# Reading a Helical Interface: A Minibinder Against an EthD Domain-Containing Protein

The target is an EthD domain-containing protein from Chaetothyriales, and the binder is a 66-residue minibinder.

Target sequence: MGLDKSPKNPTFEMLSEKAGGNRQPYYKIMFFLNKKPDISDEDFHKHWEMVHADLTVATKAFRDVSILRYVQYHQTTEIKTEASSLGLTCLPYDGCTEMYVKDLNDWKSFTDSPEFKSVLASDSRRFIGQASVMVGYESVIYGDAIPSLGGKDGVSRSDL

Starting binder sequence: MKKKLTPTEKLERDLVRLPRLYKVLGIERYAQLSDEAIDEYLDRDDADDDTDEEIEAYADYLIANQ

The predicted pose of the binder on its target:
């Protein structure tokens, strides 16, 4: 005898088992970064946002693959201090690169490219000490999807 | 003039010198430079004074000799 754990009366139909969830049609790859220990926090974030970002989007390899979205998530010392004062225990990273791809093979094609190796891997060695990766999908629960990525909105504020 | 830059000071210098280099060359030419060649350019005392033409000529030299 199977156990039925489905909610009988969901508050929001799009969150019901019948709706099947709201998984967005892409992978999100997250690279959690630590700076090199001998550079300042400020210069890590400046170089990443101003030089490394510019180099990344300027490469032909980046334009030729289907990287749907590139976001940098910056966890500065000031932000970690503020979060801690509010009782949050922050992960011990300086930031996270978020890459959105329709297919993980698109990411592999990008990182296999000569331009990635000679330009981007090269530049990464100037300021990044270590990187760890998490790969997953986004389920959008509340708020707007990213319009250019073909996703579906979650619950809207007007529906609350 | 003799300078010993800390790693942070080098990265601050590179915020100016790297964009000048890859914008003058274009990414295709910049990608032909080895790490060692880029560092040799960045370490030049007078790199900030170079004209675009001087930068291109120096990069040609580096590519040919790396």
């Amino acid at each position: 005898m199977g156990l039925d754990k489905s909610p009988k009366n969901p508050t929001f139909e799009m969150l019901s088992e019948k709706a099947g969830g709201n998984r967005q049609p892409y992978y999100k790859i997250m690279f959690f970064l630590n700076k090199k220990p001998d550079i300042s926090d400020e210069d890590f974030h400046k170089h990443w946002e101003m030089v490394h970002a510019d180099l990344t989007v300027a490469t032909k390899a980046f334009r030729d693959v289907s990287i749907l979205r590139y976001v940098q998530y910056h966890q500065t010392t000031e932000i970690k201090t503020e979060a801690s004062s509010l009782g949050l225990t922050c992960l011990p990273y300086d930031g996270c690169t978020e890459m959105y791809v329709k297919d993980l093979n698109d990411w592999k094609s990008f990182t296999d490219s000569p331009e990635f190796k000679s330009v981007l891997a090269s530049d990464s060695r100037r300021f990044i000490g270590q990187a760890s990766v998490m790969v997953g999908y986004e389920s959008v629960i509340y708020g707007d999807a990213i319009p250019s990525l073909g996703g579906k909105d979650g619950v809207s504020r007007s529906d609350l | 003039m003799k300078k010993k830059l800390t790693p942070t000071e080098k990265l601050e210098r590179d915020l100016v010198r790297l964009p000048r280099l890859y914008k003058v060359l274009g990414i295709e030419r910049y990608a032909q430079l080895s790490d060692e060649a880029i560092d040799e350019y960045l370490d030049r005392d007078d790199a900030d004074d170079d004209t675009d033409e001087e930068i291109e000529a120096y990069a040609d030299y580096l590519i040919a000799n790396q």

Every structure and every binding outcome described here is computed, not measured, and any of them could be wrong.

## The first helix beside Asp43

The first variant makes two swaps in the binder, E12S and D50M. Glu12 sits on the binder's first helix, where it packs on the target's Asp43 although both side chains are negative. Asp50 lies in a loop and has no steady contact with the target. So here's the deal with the E12S, D50M variant: it is predicted to bind the target better than the starting design, and both swaps are carried forward. Ser12 now only grazes target Asp43, while binder Thr8 picks up packing on target Ile39 and a hydrogen bond to Asp43. The likely reason is that a small neutral residue removes a repulsion between like charges. Met50 touches nothing steadily, so its share is unknown.

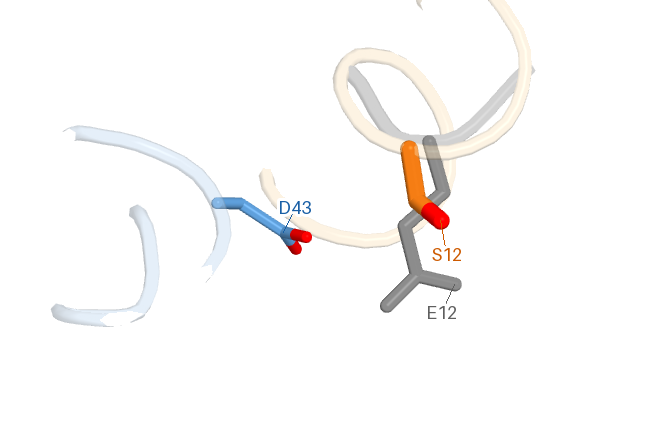
Close-up of E12S beside target Asp43, with the old side chain in gray, the new one in orange and the target in blue. In every panel, a dashed line is a polar contact in that particular model; the description keeps to bonds found in a majority of the models.

## The packing face of the first helix

The next variant carries L11V and L15I, both on the binder's first helix. In the running best, Leu11 packs on the target's Ile39, Asp43, His47 and Phe127, and Leu15 packs on target Lys46 and Met50. Binding to the target under L11V, L15I is predicted to be strongly impaired, so the running best stands. Val11 keeps Ile39 and Asp43 but gives up His47 and Phe127. Ile15 shifts to Asp43, Lys46 and His47, and Thr8 loses its contacts with Ile39, Ser40 and Asp43. The shorter valine probably fills less of the surface, though the two swaps cannot be separated.

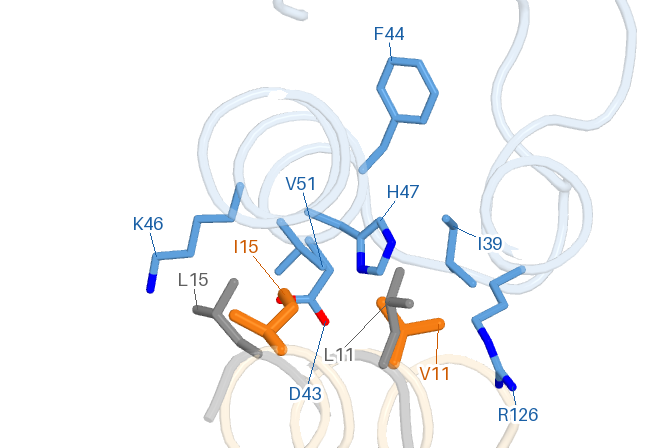
Close-up of L11V and L15I near target Ile39, Asp43, Lys46 and His47.

L11V returns in the next variant, now joined by P7N and Y22L. Pro7, at the start of the first helix, packs on the target's Asp38. Tyr22, near that helix's far end, packs on target Asp54 and Leu55 and hydrogen-bonds to Asp54. If P7N, L11V and Y22L are made, binding to the target is likely to be much poorer, and the running best is unchanged. The side chain of Asn7 gains a hydrogen bond to the backbone of Asp38, yet Val11 is left packing on Asp43 alone. Leu22 still packs on Asp54 and Leu55, but its side chain cannot hydrogen-bond, which may be part of the cost.

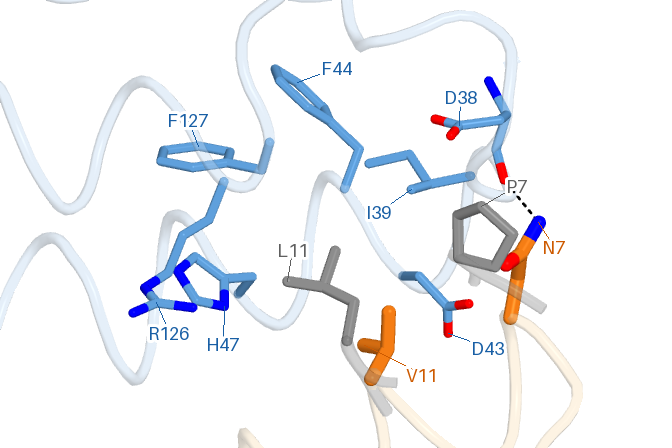
Close-up of P7N and L11V near target Asp38, Ile39, Asp43 and His47.

## The second helix beside Val119

Attention moves to the binder's second helix with R29K and Y30I. Arg29 has no steady contact with the target, while Tyr30 packs on target Val119. Binding outlook for R29K, Y30I: likely neutral, about level with the running best, which is kept. Lys29 also finds no steady partner, and Ile30 still packs on Val119. A plausible reading is that Val119, being nonpolar, accepts either an aromatic or an aliphatic neighbor.

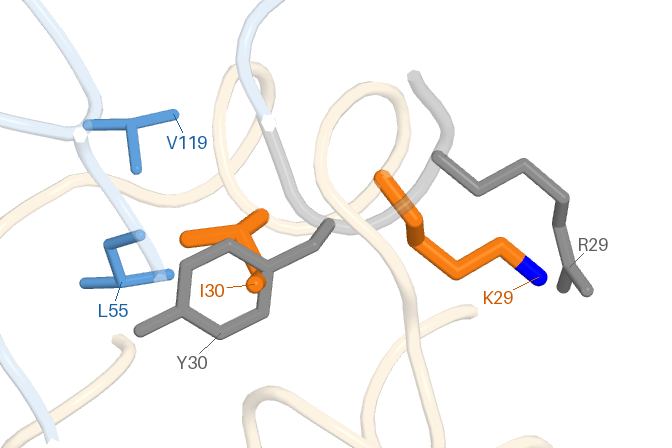
Close-up of R29K and Y30I near target Leu55 and Val119.

## Across the first and third helices

The next variant combines D14Q and Y22L on the first helix with I38E on the third. In the running best, Asp14 and Ile38 lie only at the edge of contact with target Arg126, and Ile38 also brushes Ser122. Tyr22 packs on target Asp54 and Leu55 and hydrogen-bonds to Asp54. So here's the deal with the D14Q, Y22L, I38E variant: it is predicted to bind far worse, and none of its swaps is kept. The model does not settle on a trustworthy pose, so no new contacts can be read. Loss of the tyrosine's hydrogen bond may contribute, but D14Q and I38E are equally open suspects.

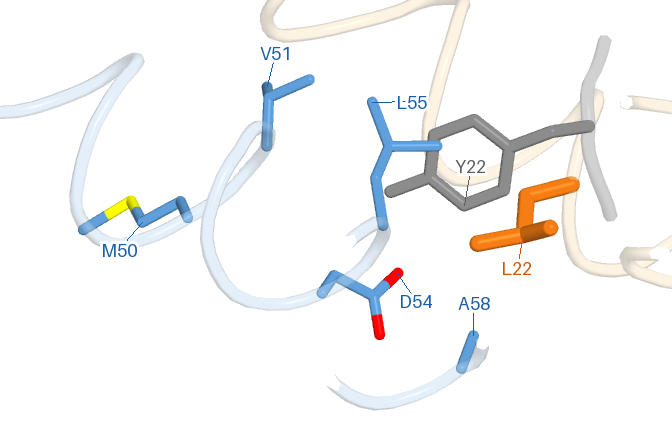
Close-up of Y22L near target Val51, Asp54 and Leu55.

## Around Ile39 and Val119

Here L11A and V16K fall on the binder's first helix and Y30I on its second. Leu11 packs on the target's Ile39, Asp43, His47 and Phe127, Val16 has no steady contact, and Tyr30 packs on target Val119. Binding to the target under L11A, V16K, Y30I is predicted to be improved, and all three swaps join the running best. Ala11 merely skims Asp38 and Ile39, Lys16 stays free of steady contact, and Ile30 keeps Val119. Elsewhere, binder Leu15 gains packing on Ile39, and Ser12 gains a hydrogen bond to Asp43. Perhaps the small alanine leaves room for Leu15 to take over, but no variant isolates any of the three swaps.

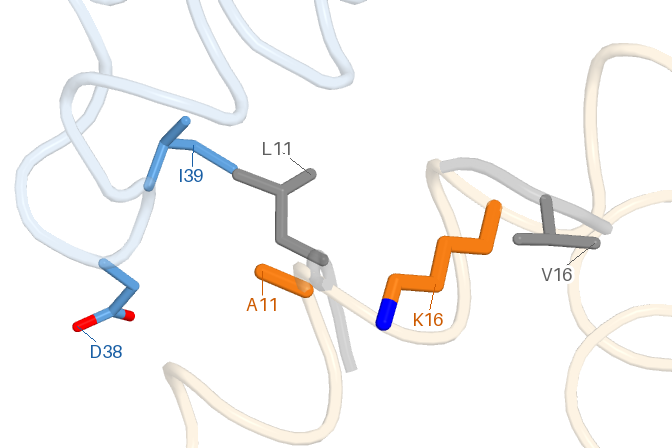
Close-up of L11A and V16K near target Asp38 and Ile39.

## From Asp43 to the Ala58 region

The next variant brings S12I, I27V and I38L, one swap on each binder helix. In the updated running best, Ser12 hydrogen-bonds to target Asp43, Ile27 packs on target Thr59, Glu115 and Val119, and Ile38 lightly meets Ser122 and Arg126. If S12I, I27V and I38L are made, binding to the target is likely to be much poorer, so they are dropped. Ile12 makes only slight contact with Asp38 and Asp43. Val27 packs on Ala58, Thr59 and Glu115 but no longer on Val119, and Leu38 behaves much as Ile38 did. One likely factor is that isoleucine's side chain cannot replace serine's hydrogen bond.

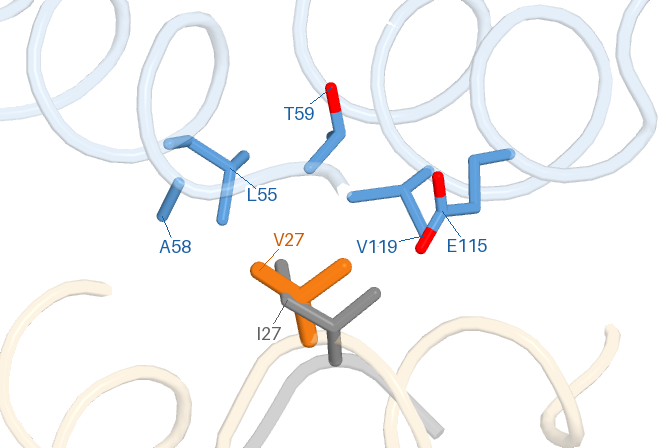
Close-up of I27V near target Ala58, Thr59, Glu115 and Val119.

## Tyr22 and its neighbors

Next come S12A, Y22N and I38W. Ser12 still hydrogen-bonds to target Asp43 in the running best. Tyr22 now packs on target Val51, Leu55 and Asp123 and hydrogen-bonds to Asp123, while Ile38 sits loosely by Ser122 and Arg126. Binding outlook for S12A, Y22N, I38W: likely strongly negative, and the running best remains. Ala12 has only marginal contact with Asp43, Asn22 keeps packing on Leu55 alone, and Trp38 gains no firm hold. Asparagine is smaller than tyrosine and has no aromatic ring, which may explain some of the lost packing.

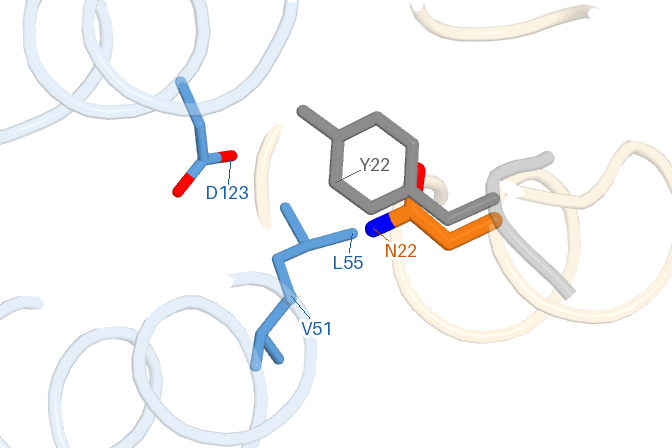
Close-up of Y22N near target Val51, Leu55 and Asp123.

The same region is altered by L18Q and Y22W on the first helix, together with A31M on the second. Leu18 packs on target His47 and Arg126, Tyr22 has the contacts just described, and Ala31 lies close to Ser118 and Val119 without packing firmly. So here's the deal with the L18Q, Y22W, A31M variant: it is predicted to bind far worse than the running best, which is retained. Gln18 trades its packing for a hydrogen bond to Arg126. Trp22 packs on the same target residues as Tyr22 but loses the hydrogen bond to Asp123, and Met31 packs on Pro114, Glu115 and Val119. The missing hydrogen bond is one possible cost, since the aromatic packing survives.

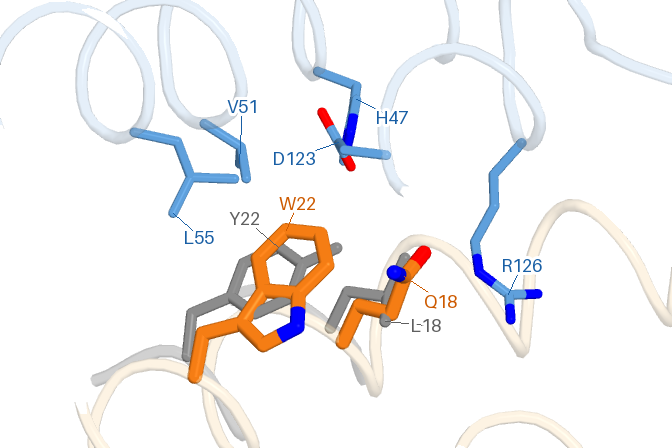
Close-up of L18Q and Y22W near target His47, Val51, Asp123 and Arg126.

## Leu18 between His47 and Arg126

L18Q appears again, now with A11K and I38W. Ala11 grazes target Asp38 and Ile39, Leu18 packs on His47 and Arg126, and Ile38 lightly touches Ser122 and Arg126. Binding to the target under A11K, L18Q, I38W is predicted to be severely impaired, and the running best holds. Lys11 packs on Asp38 and Ile39, and Trp38 packs on Arg126. Gln18 keeps His47 but not Arg126. Polar glutamine may be a weaker packing partner than leucine, although the contacts gained by the other swaps leave the size of the loss unexplained.

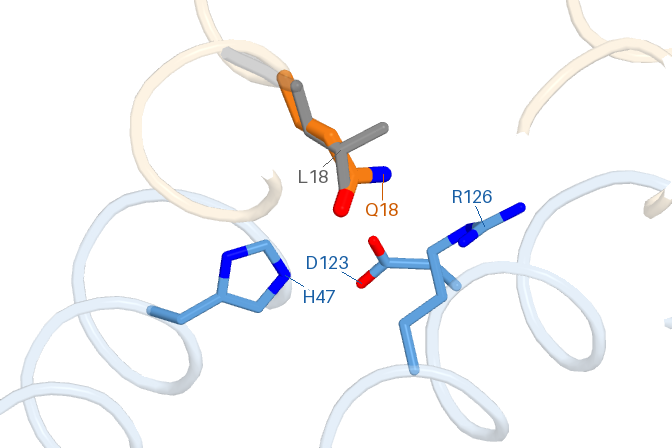
Close-up of L18Q near target His47, Asp123 and Arg126.

The following variant places L15F, L18V and Y22D along the first helix. Leu15 packs on the target's Ile39, Asp43, His47 and Phe127, Leu18 on His47 and Arg126, and Tyr22 on Val51, Leu55 and Asp123, with its hydrogen bond to Asp123. If L15F, L18V and Y22D are made, binding to the target is likely to be far poorer, so nothing is carried forward. The predicted complex is too uncertain to yield contacts. Asp22 would bring a negative charge toward the negative Asp123, a plausible part of the problem.

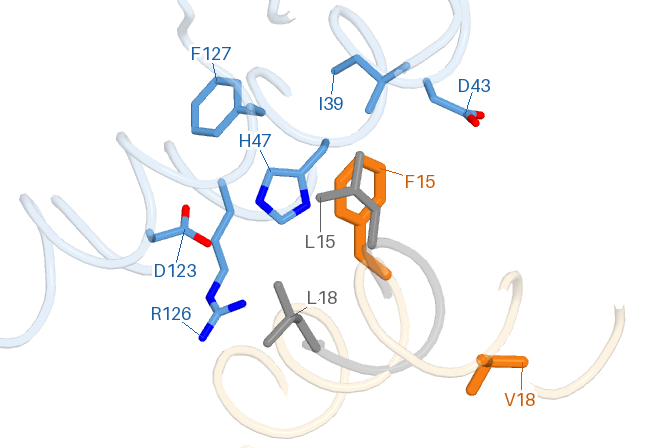
Close-up of L15F and L18V near target Ile39, His47, Arg126 and Phe127.

## Thr8 and Leu15 along the first helix

T8L and L15I now join I38D from the third helix. Thr8's side chain hydrogen-bonds to the backbone of target Asp38, Leu15 packs on Ile39, Asp43, His47 and Phe127, and Ile38 stays at the fringe of Ser122 and Arg126. Binding outlook for T8L, L15I, I38D: likely strongly negative against the running best, which is unchanged. Leu8 only skims Asp38, Ile39 and Ser40. Ile15 packs on Ile39, His47 and Arg126, giving up Asp43 and Phe127, and Asp38 of the binder makes no firmer contact than Ile38 did. The nonpolar Leu8 cannot supply threonine's side-chain hydrogen bond, a likely contributor.

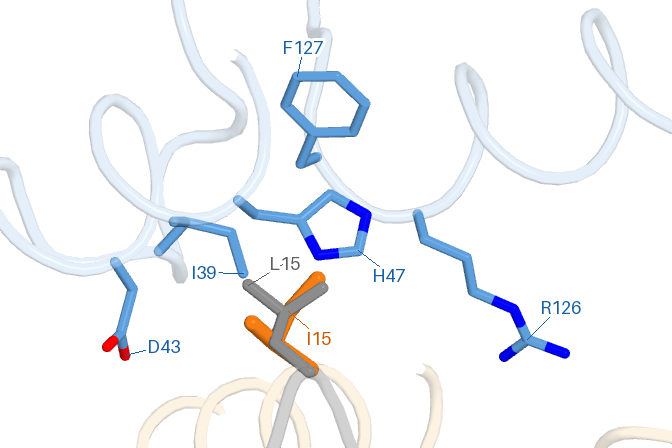
Close-up of L15I near target Ile39, Asp43, His47 and Phe127.

## Tyr22 and the Arg126 edge

Another variant makes Y22K, D39E and L42Y. Tyr22 packs on target Val51, Leu55 and Asp123 and hydrogen-bonds to Asp123. On the third helix, Asp39 forms a salt bridge with target Arg126, which Leu42 just reaches. So here's the deal with the Y22K, D39E, L42Y variant: it is predicted to bind far worse, and the running best stays. No dependable pose emerges. Charge alone does not explain this, since lysine is opposite in charge to Asp123 and glutamate keeps aspartate's negative charge.

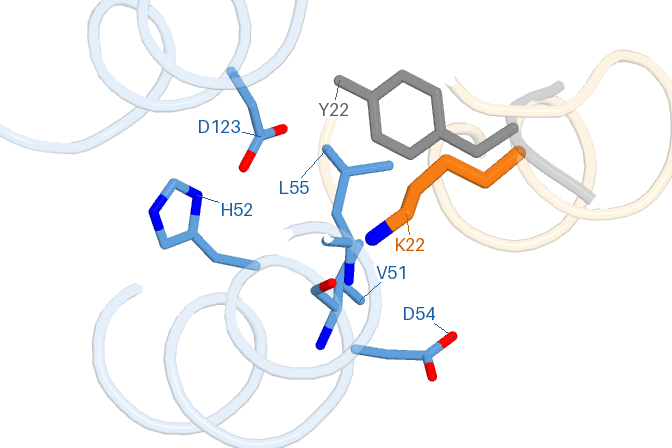
Close-up of Y22K near target Val51, Asp54, Leu55 and Asp123.

## Val119 and Arg126

I30M and L42F alter the second and third helices. Ile30 packs on target Val119, and Leu42 makes slight contact with target Arg126. Binding to the target under I30M, L42F is predicted to be preserved, about equal to the running best, which is kept. Met30 has a lighter touch on Val119, while Phe42 packs on Arg126. The loss at one site may be offset by the gain at the other, though the pair is not tested apart.

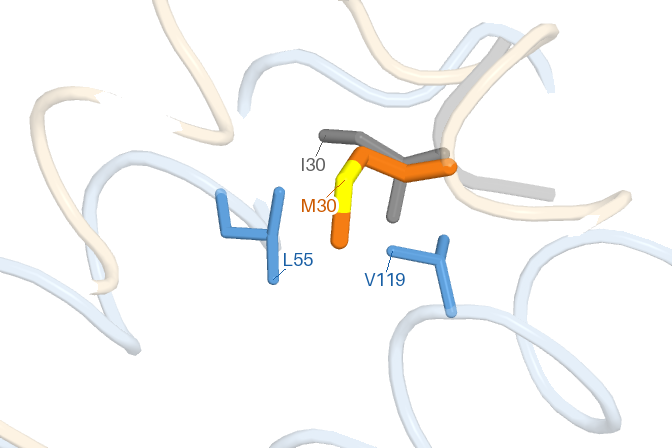
Close-up of I30M near target Leu55 and Val119.

## Charge near Asp43 and Arg126

The next variant contains S12R, I38D and L42D. Ser12 hydrogen-bonds to target Asp43, while Ile38 and Leu42 both hover near Arg126, with Ile38 also near Ser122. If S12R, I38D and L42D are made, binding to the target is likely to be much poorer, and all three are set aside. The model offers no reliable pose. Each new charge is opposite to that of a nearby target residue, so simple charge pairing does not account for the result.

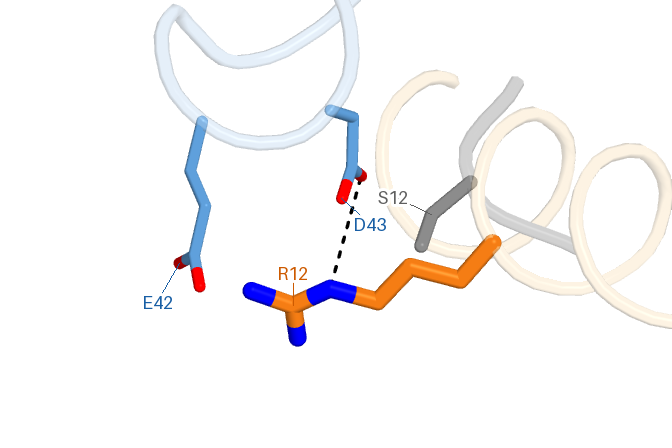
Close-up of S12R near target Glu42 and Asp43.

The variant with T8V, L18E and D35E changes the first and third helices. Thr8's side chain hydrogen-bonds to the backbone of target Asp38, and Leu18 packs on His47 and Arg126. Asp35 hydrogen-bonds to target Ser122, forms a salt bridge with Arg125, and uses its own backbone to hydrogen-bond to Arg126. Binding outlook for T8V, L18E, D35E: likely strongly negative, leaving the running best in place. Val8 packs on Asp38, and Glu35 keeps only the salt bridge with Arg125. Glu18 gains a salt bridge with Arg126 but also sits near Asp123, where like charges may offset that gain.

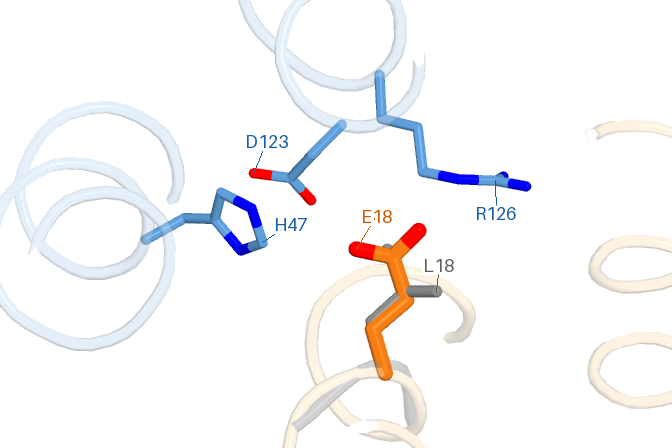
Close-up of L18E near target His47, Asp123 and Arg126.

## Val51, the Thr59 region and Arg126

P19W, I27F and L42E place one swap on each helix. Pro19 packs on target Val51, Ile27 packs on Thr59, Glu115 and Val119, and Leu42 lightly meets Arg126. So here's the deal with the P19W, I27F, L42E variant: it is predicted to bind worse than the running best, and its swaps are not adopted. Trp19 packs on Lys46, His47 and Val51 and hydrogen-bonds to His47. Phe27 keeps Ile27's partners, and Glu42 forms a salt bridge with Arg126. These gains do not explain the outcome, but Leu15 loses Phe127 and Leu18 loses His47, so the bulkier side chains may disturb packing nearby.

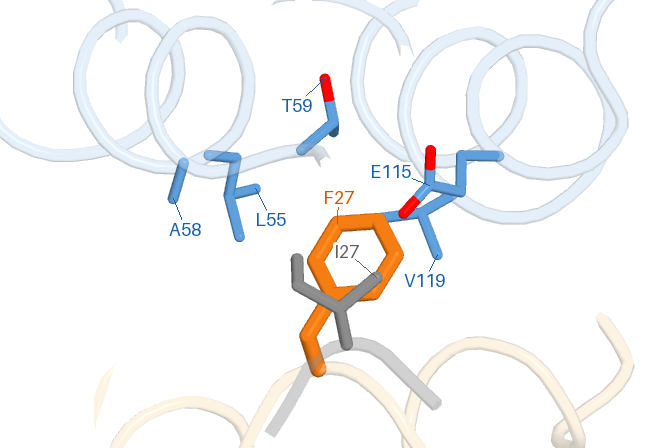
Close-up of I27F near target Ala58, Thr59, Glu115 and Val119.

## The assembled interface

The overall best is the variant that added L11A, V16K and Y30I to E12S and D50M. It is predicted to bind far better than the starting design, with a confidently modelled interface.

Final binder sequence: MKKKLTPTEKASRDLKRLPRLYKVLGIERIAQLSDEAIDEYLDRDDADDMTDEEIEAYADYLIANQ

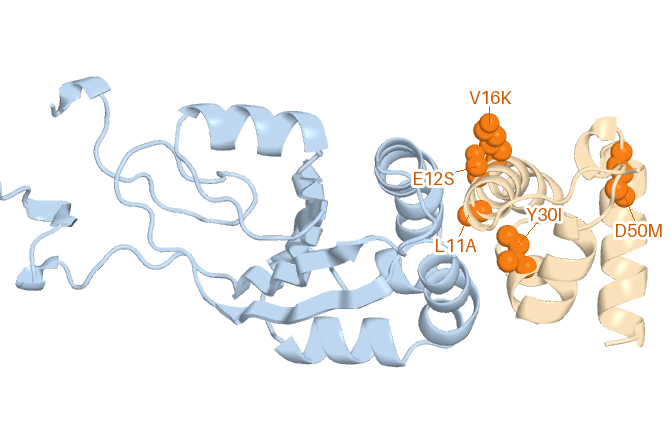
The whole final complex, with the target in pale blue, the binder in pale orange and the side chains that differ from the start as orange spheres.

## What this target wants from a binder

The predictions favor a first helix that lays a nonpolar strip against the target. Leu15 covers Ile39, Asp43, His47 and Phe127, and Leu18 covers His47 and Arg126. Every replacement tried at either position came in a variant with much poorer predicted binding, even isoleucine for Leu15 and valine for Leu18, though always alongside other swaps. Position 11 favors alanine over leucine only as part of a winning set; valine and lysine appeared in poorer ones.

Polar groups matter around that strip. Thr8 reaches the backbone of Asp38, and Ser12 suits Asp43 better than the original glutamate, probably because it is small, neutral and able to hydrogen-bond. Tyr22 combines aromatic packing with a hydrogen bond to Asp123, and no substitute tried there, polar, charged, aliphatic or aromatic, came in a variant that held its predicted binding.

On the second helix, Ile27 is best left alone, while position 30 tolerates tyrosine, isoleucine or methionine beside Val119. On the third, Asp35 and Asp39 pair with Arg125 and Arg126, and lengthening either to glutamate came with losses. Ile38 touches the target only lightly, yet every variant that changed it fared much worse, for reasons the contacts do not show.

The choices to avoid are a negative charge near Asp43 or Asp123, and added bulk or charge justified by a new contact alone. Several variants gained packing or salt bridges and were still predicted to bind worse. Because most swaps were made together, these remain preferences to test one at a time.